Scientist: What kind of surface does this antibody Fv cover on its target, an Ig-like domain-containing protein from Limnothrix?

The target sequence, possibly one domain of the protein, is: MDSLARLSRWLIPAAVAGLSWGTVQVHPMQADSGIQGFVLPSGNIICGSWMDGGQGYLRCHVQSGLRPLPPQPADCNLDWGHEILLNANGQTEVLCAGDTIAGPYPRLNYNQVWERNGFRCEAKTTGLTCRARNGRGMFLSRERWRKI

The starting antibody is: VH: QVQLTESGPGLVAPSQSLSITCTVSGFSVKDYSVHWVRQPPGKGLEWLVVIESNDNTYYNSALKSRLSISKDNSKSQVFLKMNSLQTDDTAMYYCARLYLTNYWGQGTTLTVSS VL: DIELTQSPATLSVTPGDSVSLSCRASQSVYTFLHWYQQKSHESPRLLIKYASTLESGIPSRFSGSGSGTDFTLSINSVETEDFGMYFCQQQFSWLSTFGGGTKLEIK

Computed backbone of the complex, before any changes:
Amino acid sequence: MDSLARLSRWLIPAAVAGLSWGTVQVHPMQADSGIQGFVLPSGNIICGSWMDGGQGYLRCHVQSGLRPLPPQPADCNLDWGHEILLNANGQTEVLCAGDTIAGPYPRLNYNQVWERNGFRCEAKTTGLTCRARNGRGMFLSRERWRKI
Amino acid sequence: QVQLTESGPGLVAPSQSLSITCTVSGFSVKDYSVHWVRQPPGKGLEWLVVIESNDNTYYNSALKSRLSISKDNSKSQVFLKMNSLQTDDTAMYYCARLYLTNYWGQGTTLTVSS
Amino acid sequence: DIELTQSPATLSVTPGDSVSLSCRASQSVYTFLHWYQQKSHESPRLLIKYASTLESGIPSRFSGSGSGTDFTLSINSVETEDFGMYFCQQQFSWLSTFGGGTKLEIK
Repeated sequence: MDSLARLSRWLIPAAVAGLSWGTVQVHPMQADSGIQGFVLPSGNIICGSWMDGGQGYLRCHVQSGLRPLPPQPADCNLDWGHEILLNANGQTEVLCAGDTIAGPYPRLNYNQVWERNGFRCEAKTTGLTCRARNGRGMFLSRERWRKI
Repeated sequence: QVQLTESGPGLVAPSQSLSITCTVSGFSVKDYSVHWVRQPPGKGLEWLVVIESNDNTYYNSALKSRLSISKDNSKSQVFLKMNSLQTDDTAMYYCARLYLTNYWGQGTTLTVSS
Repeated sequence: DIELTQSPATLSVTPGDSVSLSCRASQSVYTFLHWYQQKSHESPRLLIKYASTLESGIPSRFSGSGSGTDFTLSINSVETEDFGMYFCQQQFSWLSTFGGGTKLEIK
């Protein structure tokens, strides 16, 4: 029974409580979609993560657009430049997207860490850093992105 | 050319069910989300439901118990069903693609009357 | 659900006037707010996407501003073809919603 643990968390300063009850307790289940995610404070970067076939995926929406942007594939007749995927091996892929992963996820404040499905993401005022278990990943910001 | 076209029964009695088809061309329903939106006469727009490219669905919470959506990728069709129709379900029904650039069908009128 | 409140409900103006229409969200939608025009017996027409981006083919007299919960659509020097209904829509939530609309009519 963890009722006392919930009460003690509510007595901690708001900055600590803001993310703790959304992500820290015994991996709370999101029954509706199976997608867990976060939004950075400006709303420019929004990420969602899920498990499929025992592997984690992290997909991020960058409203300002991805820079640098690889050439749009000739067979891509959808949106190019706003959606990027990070897989469990730390590999990145800019997506040819007809929709977005953006959604009403909890806010991830600067200097906070989000950790789920084998990914660890840390928000800074300079941008978002996300890594898979092998330490590879990506950095995303309003101005640029890069592989890690 | 991207096009969406709604087709439905026009007139339906109360307590019956609605089935409306959205036929699309110029894009694949495997690649884009498709939305349904209705507009009662003289009133505003009411969002109903979306089916996403990955088949996830999200429903207007007030209508969720009466709505269902499905699609057939090979026929380029999206289907809206609504059960237990009442007279206040009378509206113009639109299907739409609402990602980045918008495309709306011309709509189909449903009248629920005895 | 995220409620959108539009004001005023009706706005009566003379062609050539400049006007502002308001949309207020019950919680932050960041910049995921769009504006539509709808004329009688027509489908809605997208004017402004993501709070402030003018849709291709829309006259530059239309502009949008705001973020978070408070948004404004501005029409500089209203033209005769601008009369009709205006709706805001949020797409931050998977459960999208529309505002109740503002009717722009000739004085």

Colleague: It covers mostly loops and a few strand residues, with an acidic stretch alongside nonpolar patches. Every rise, fall or lack of change here is a computed estimate rather than a measurement, as is every structure. H: and L: mark the antibody's heavy and light chains, target residues have no prefix, and numbering is sequential along each chain.

At the start, the heavy chain covers Leu78, Asp79 and the loop from Gly98 to Thr100. Light-chain aromatics meet the region from Val39 to Ile46, Gln63, and the loop from Ala102 to Tyr105.

Scientist: Taking that as the baseline, what does H:Asp31 to Thr do?

Colleague: Computed binding goes down sharply. The aspartate, in CDR-H1, rests against Leu78. Threonine removes its charge and adds a branch near the backbone, but this design cannot be placed reliably, so the cause is unclear.

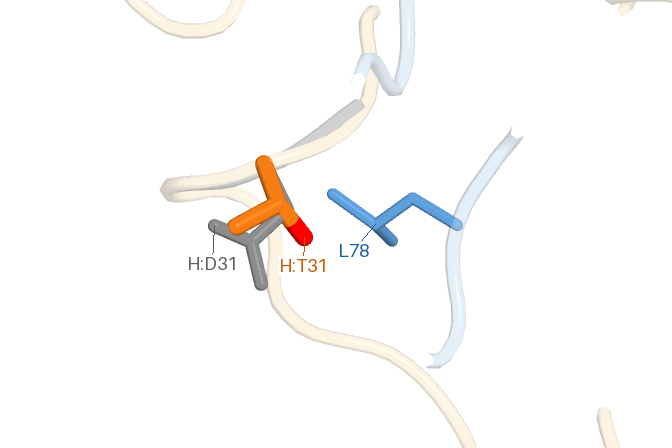
H:Asp31 to Thr beside Leu78, overlaid on the earlier pose, with the old side chain gray, the new one orange and the target blue. In every panel, a dashed line is a polar contact in that particular model; only those that persist from model to model count as bonds in the text.

Scientist: And H:Ser33 to Thr, in the same loop?

Colleague: The predicted effect is strongly negative. Serine only grazes Gly98 and Asp99. An extra methyl group might crowd that loop, though there is no dependable pose to show it.

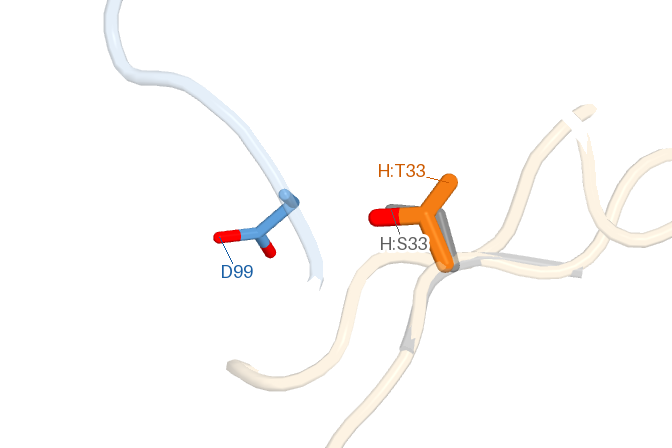
H:Ser33 to Thr near Asp99, overlaid on the earlier pose.

Scientist: What about H:Tyr99 to Lys, in CDR-H3?

Colleague: The modelled interface deteriorates badly. Tyrosine lies against Asp79, Gly98, Asp99 and Thr100, hydrogen-bonding to Asp79 and the Asp99 backbone. Lysine hardly reaches this patch, although H:Ser33 and H:Ser53 gain hydrogen bonds to Asp99. A complementary charge apparently cannot replace the ring's broad contact.

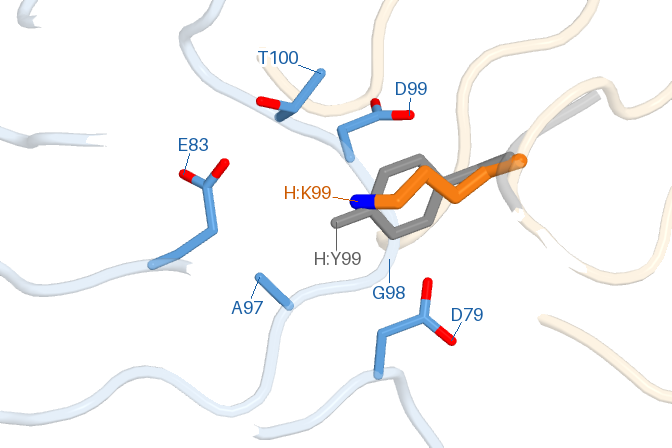
H:Tyr99 to Lys, with Asp79, Glu83 and Ala97 through Thr100.

Scientist: How does L:Tyr30 to Trp fare?

Colleague: Computed binding goes far down. This CDR-L1 tyrosine spans Val39, Pro41, Ser42 and Gly43, whereas tryptophan keeps only Ser42. The antibody shifts, L:Trp94 loses its packing against Gly103 and Pro104, and H:Glu52 approaches the like-charged Asp99. The larger ring may fit poorly, and gains such as a salt bridge from H:Lys64 to Asp32 do not compensate.

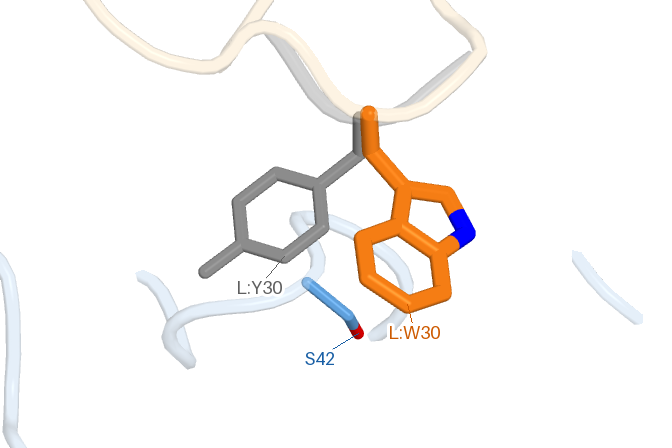
L:Tyr30 to Trp beside Ser42, with the old binder overlaid on the new pose.

Scientist: Suppose H:Glu52 to Phe comes together with L:Phe32 to Trp?

Colleague: The modelled interface improves, and this design becomes the baseline. In CDR-H2, a glutamate that skims Asp99 gives way to a ring that packs against it, plausibly easing charge repulsion. In CDR-L1, tryptophan keeps phenylalanine's contacts with Ile46 and Ala102 and extends to His61.

Hydrogen bonds appear from the H:Ser53 backbone to Asp99, from L:Thr31 to Gln63, and from L:Trp94 to the Ala102 backbone, while H:Tyr99 loses its bond to Asp79. Neither mutation can take the credit alone.

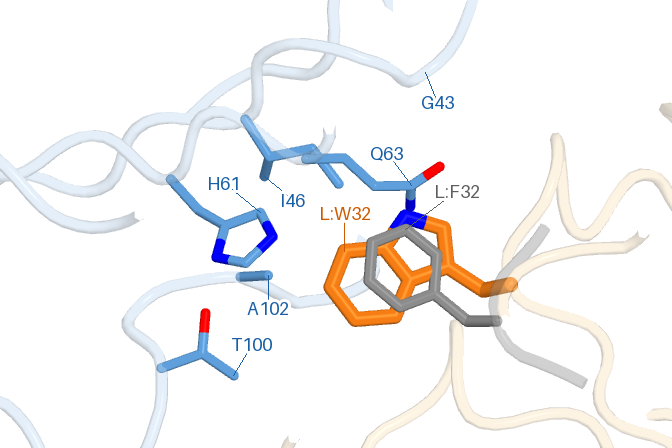
L:Phe32 to Trp among target residues including Ile46, His61 and Ala102.

Scientist: With both carried forward, what follows from H:Tyr99 to Leu?

Colleague: Computed binding goes down steeply. Of tyrosine's contacts, leucine retains only Thr100, and the antibody moves, bringing H:Leu100 against Asp99. Hydrophobicity alone seems insufficient without the ring's reach and hydroxyl.

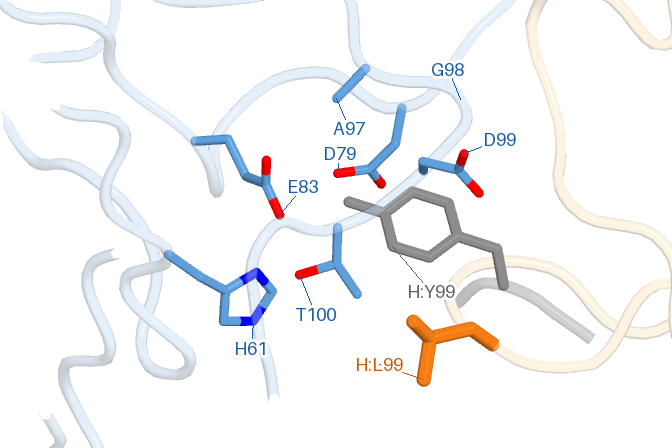
H:Tyr99 to Leu, with His61, Asp79, Glu83 and Ala97 through Thr100.

Scientist: What about L:Thr31 to Ser with L:Tyr50 to Leu?

Colleague: That pair has a large negative predicted effect. Serine loses threonine's hydrogen bond to Gln63, while leucine, in CDR-L2, still touches Gln63 as tyrosine does. H:Tyr99 also loses its bond to the Asp99 backbone. Smaller side chains may support this region less well, but their effects cannot be separated.

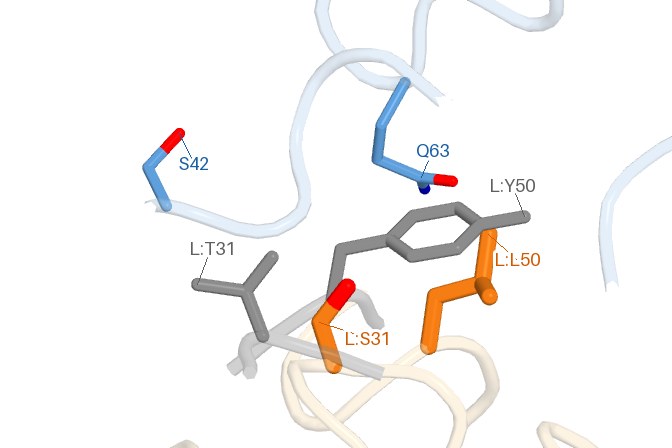
L:Thr31 to Ser and L:Tyr50 to Leu, with Ser42 and Gln63.

Scientist: And H:Ser33 to Asp with H:Tyr99 to Glu?

Colleague: The modelled interface deteriorates severely, with no trustworthy pose. In the baseline, serine borders Gly98 and Asp99, and tyrosine covers the acidic patch. New carboxylates could repel Asp79 and Asp99, although losing the ring may be damaging enough.

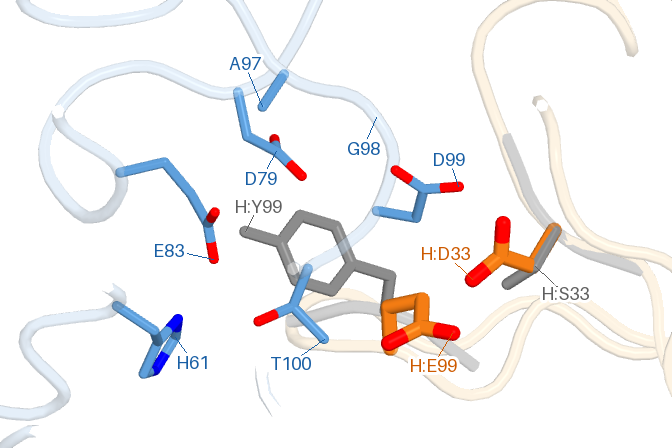
H:Ser33 to Asp and H:Tyr99 to Glu, overlaid on the earlier pose, with target residues including Asp79, Glu83 and Asp99.

Scientist: What happens with H:Ser53 to Lys plus H:Tyr99 to Val?

Colleague: Computed binding goes down a long way. The mutations remove a serine that hydrogen-bonds to Asp99 and the ring lying against that same loop. Valine may be too short to substitute, but the new placement is uncertain and neither mutation is isolated.

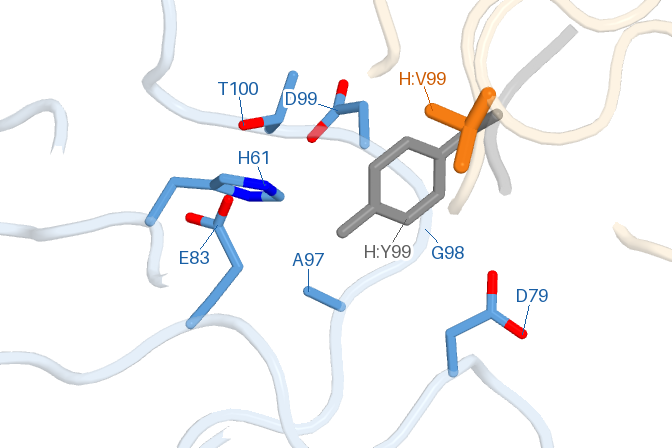
H:Tyr99 to Val, overlaid on the earlier pose, with target residues including Asp79 and Ala97 through Thr100.

Scientist: How about H:Phe52 to Leu with L:Ser93 to His?

Colleague: The predicted effect is about neutral, so the baseline stays. Leucine largely gives up phenylalanine's contact with Asp99, while histidine, in CDR-L3, settles against Pro104, which serine only brushes. Hydrogen bonds form from H:Tyr32 to Asp79, H:Ser33 to Asp99 and H:Tyr99 to Glu83, but H:Tyr99 loses its bond to the Asp99 backbone. Gains and losses may cancel.

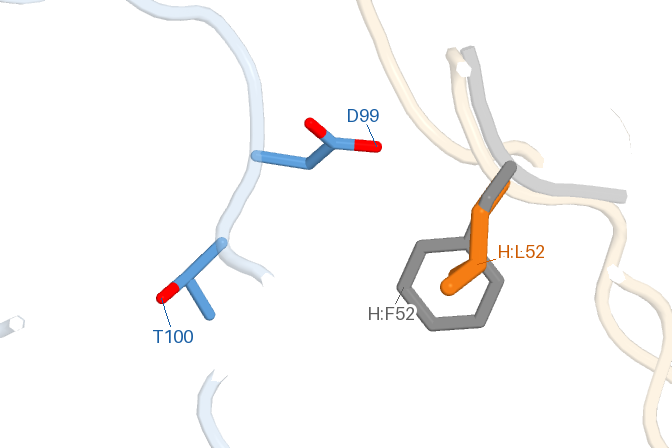
H:Phe52 to Leu beside Asp99 and Thr100.

Scientist: What does L:Tyr30 to Met do?

Colleague: It has a strongly negative predicted effect. Methionine keeps the baseline contacts with Val39, Pro41 and Gly43 and adds Arg107, so local contacts do not explain the loss. However, the antibody repositions, breaking the hydrogen bonds from H:Tyr99, L:Thr31 and L:Trp94. Together with the tryptophan design, this suggests that tyrosine's shape helps seat the whole antibody.

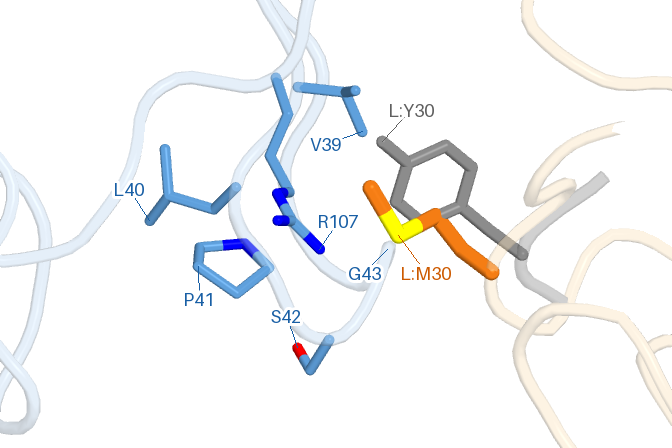
L:Tyr30 to Met, with Val39 through Gly43 and Arg107.

Scientist: And L:Phe92 to Gln with L:Trp94 to Asn, both in CDR-L3?

Colleague: The modelled interface deteriorates greatly. Phenylalanine contacts Val39 and Pro104, while tryptophan covers Gly103 through Tyr105 and bonds to the Ala102 backbone. Both amides make only glancing contact. The pose changes, with some hydrogen bonds lost and other contacts gained. Smaller polar groups probably cover this nonpolar surface poorly, though each mutation's share is unknown.

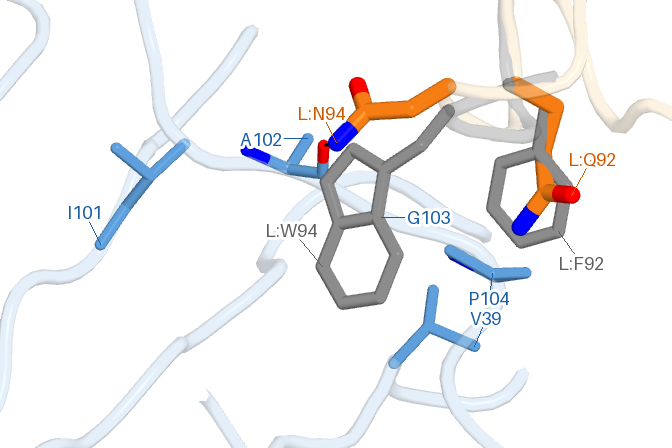
L:Phe92 to Gln and L:Trp94 to Asn, with Val39 and Ile101 through Pro104, the old binder overlaid on the new pose.

Scientist: What about L:Thr31 to Asn?

Colleague: Computed binding goes up, making this the new baseline. Asparagine hydrogen-bonds to Gln63, as threonine does, but the antibody shifts. H:Tyr32 now lies against Asp79 and bonds to its side chain and backbone, while H:Phe52 loses its packing against Asp99 and H:Tyr99 its bond to the Asp99 backbone. The longer amide may hold Gln63 while allowing a better heavy-chain fit.

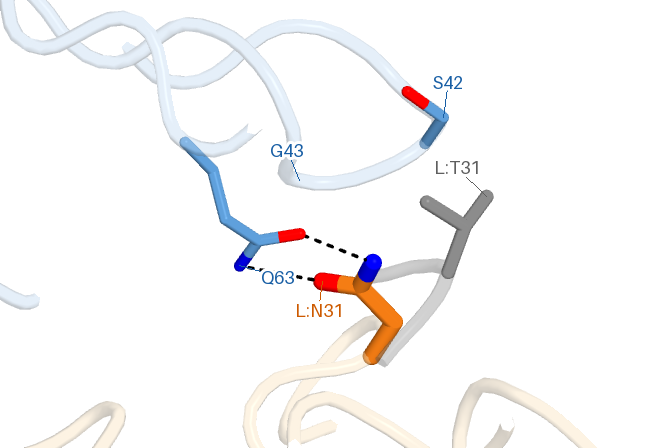
L:Thr31 to Asn, with Ser42, Gly43 and Gln63.

Scientist: From there, how does L:Trp32 to Thr fare?

Colleague: The predicted effect is negative. Tryptophan covers Ile46, His61 and Ala102 and, in this baseline, bonds to the Gly43 backbone. Threonine touches Gln63 instead, probably being too small to span that surface. As the antibody moves, H:Tyr58 picks up Ala102 and H:Phe52 regains Asp99, but H:Tyr32, L:Tyr30 and L:Phe92 each lose some packing.

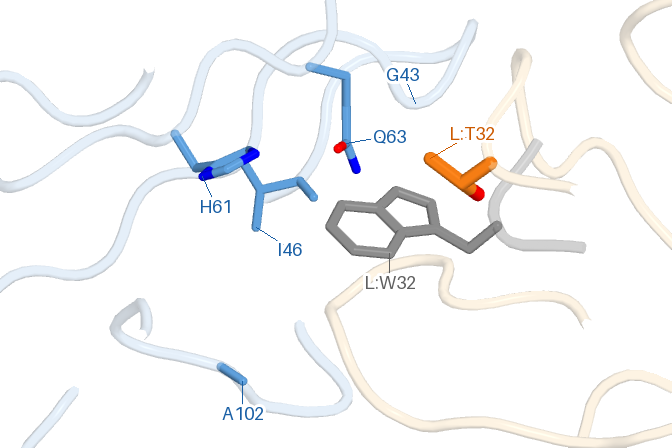
L:Trp32 to Thr, with Gly43, Ile46, His61, Gln63 and Ala102.

Scientist: And H:Ser53 to Val with H:Tyr59 to Phe?

Colleague: Computed binding is essentially unchanged, and the baseline stands. Valine trades serine's hydrogen bonds to Asp99 for packing, while neither ring at H:59 has a steady target contact. The pose adjusts, and H:Tyr99 loses its packing against Asp79. Serine's bonds therefore seem replaceable in this setting.

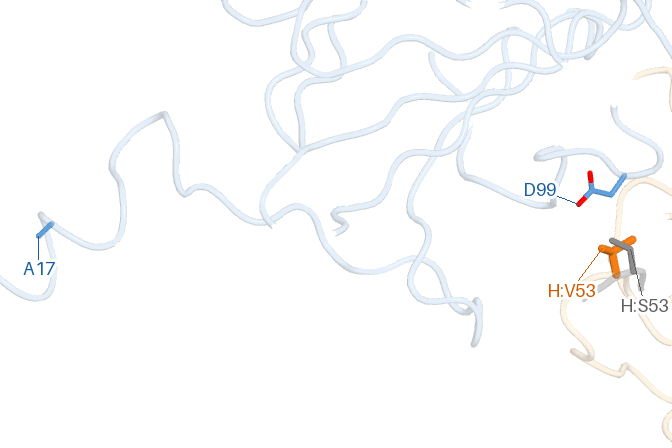
H:Ser53 to Val, with Ala17 and Asp99.

Scientist: Which design comes out best overall?

Colleague: The one carrying H:Glu52 to Phe, L:Phe32 to Trp and L:Thr31 to Asn. Its predicted binding is far better than the starting design's, and its interface is modelled with confidence.

Its sequence is: VH: QVQLTESGPGLVAPSQSLSITCTVSGFSVKDYSVHWVRQPPGKGLEWLVVIFSNDNTYYNSALKSRLSISKDNSKSQVFLKMNSLQTDDTAMYYCARLYLTNYWGQGTTLTVSS VL: DIELTQSPATLSVTPGDSVSLSCRASQSVYNWLHWYQQKSHESPRLLIKYASTLESGIPSRFSGSGSGTDFTLSINSVETEDFGMYFCQQQFSWLSTFGGGTKLEIK

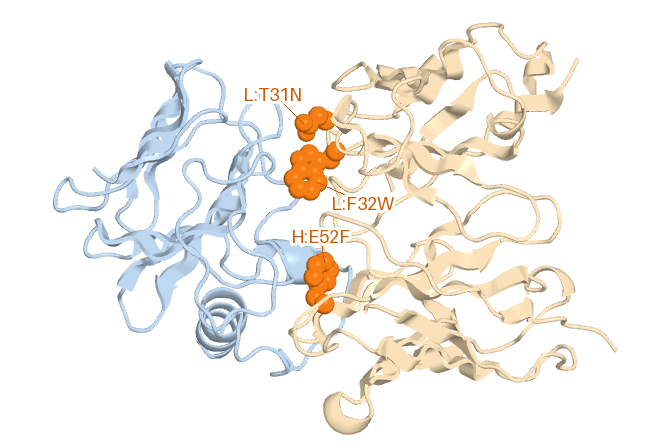
The whole final complex, with the target pale blue, the binder pale orange and side chains that differ from the start as orange spheres.

Scientist: So what does this target want from a binder?

Colleague: The predictions favor well-fitted aromatics supported by neutral hydrogen-bonding groups. On the acidic side, that means H:Tyr99 across Asp79 and Gly98 through Thr100, H:Tyr32 bonding to Asp79, and a small H:Ser33 beside Asp99. On the light chain, they favor L:Tyr30 over the Pro41 loop, L:Trp32 across Ile46, His61 and Ala102, L:Asn31 at Gln63, and the pair L:Phe92 and L:Trp94 around Pro104. Positions H:52 and H:53 appear more tolerant, though only paired mutations support that.

They argue against replacing H:Tyr99 with charged or aliphatic residues, putting threonine at H:31 or H:33, or shrinking the light-chain aromatics. Size alone is no guide: tryptophan is favored at L:32 but disfavored at L:30, so each side chain needs to suit both its own patch and the pose of the whole antibody.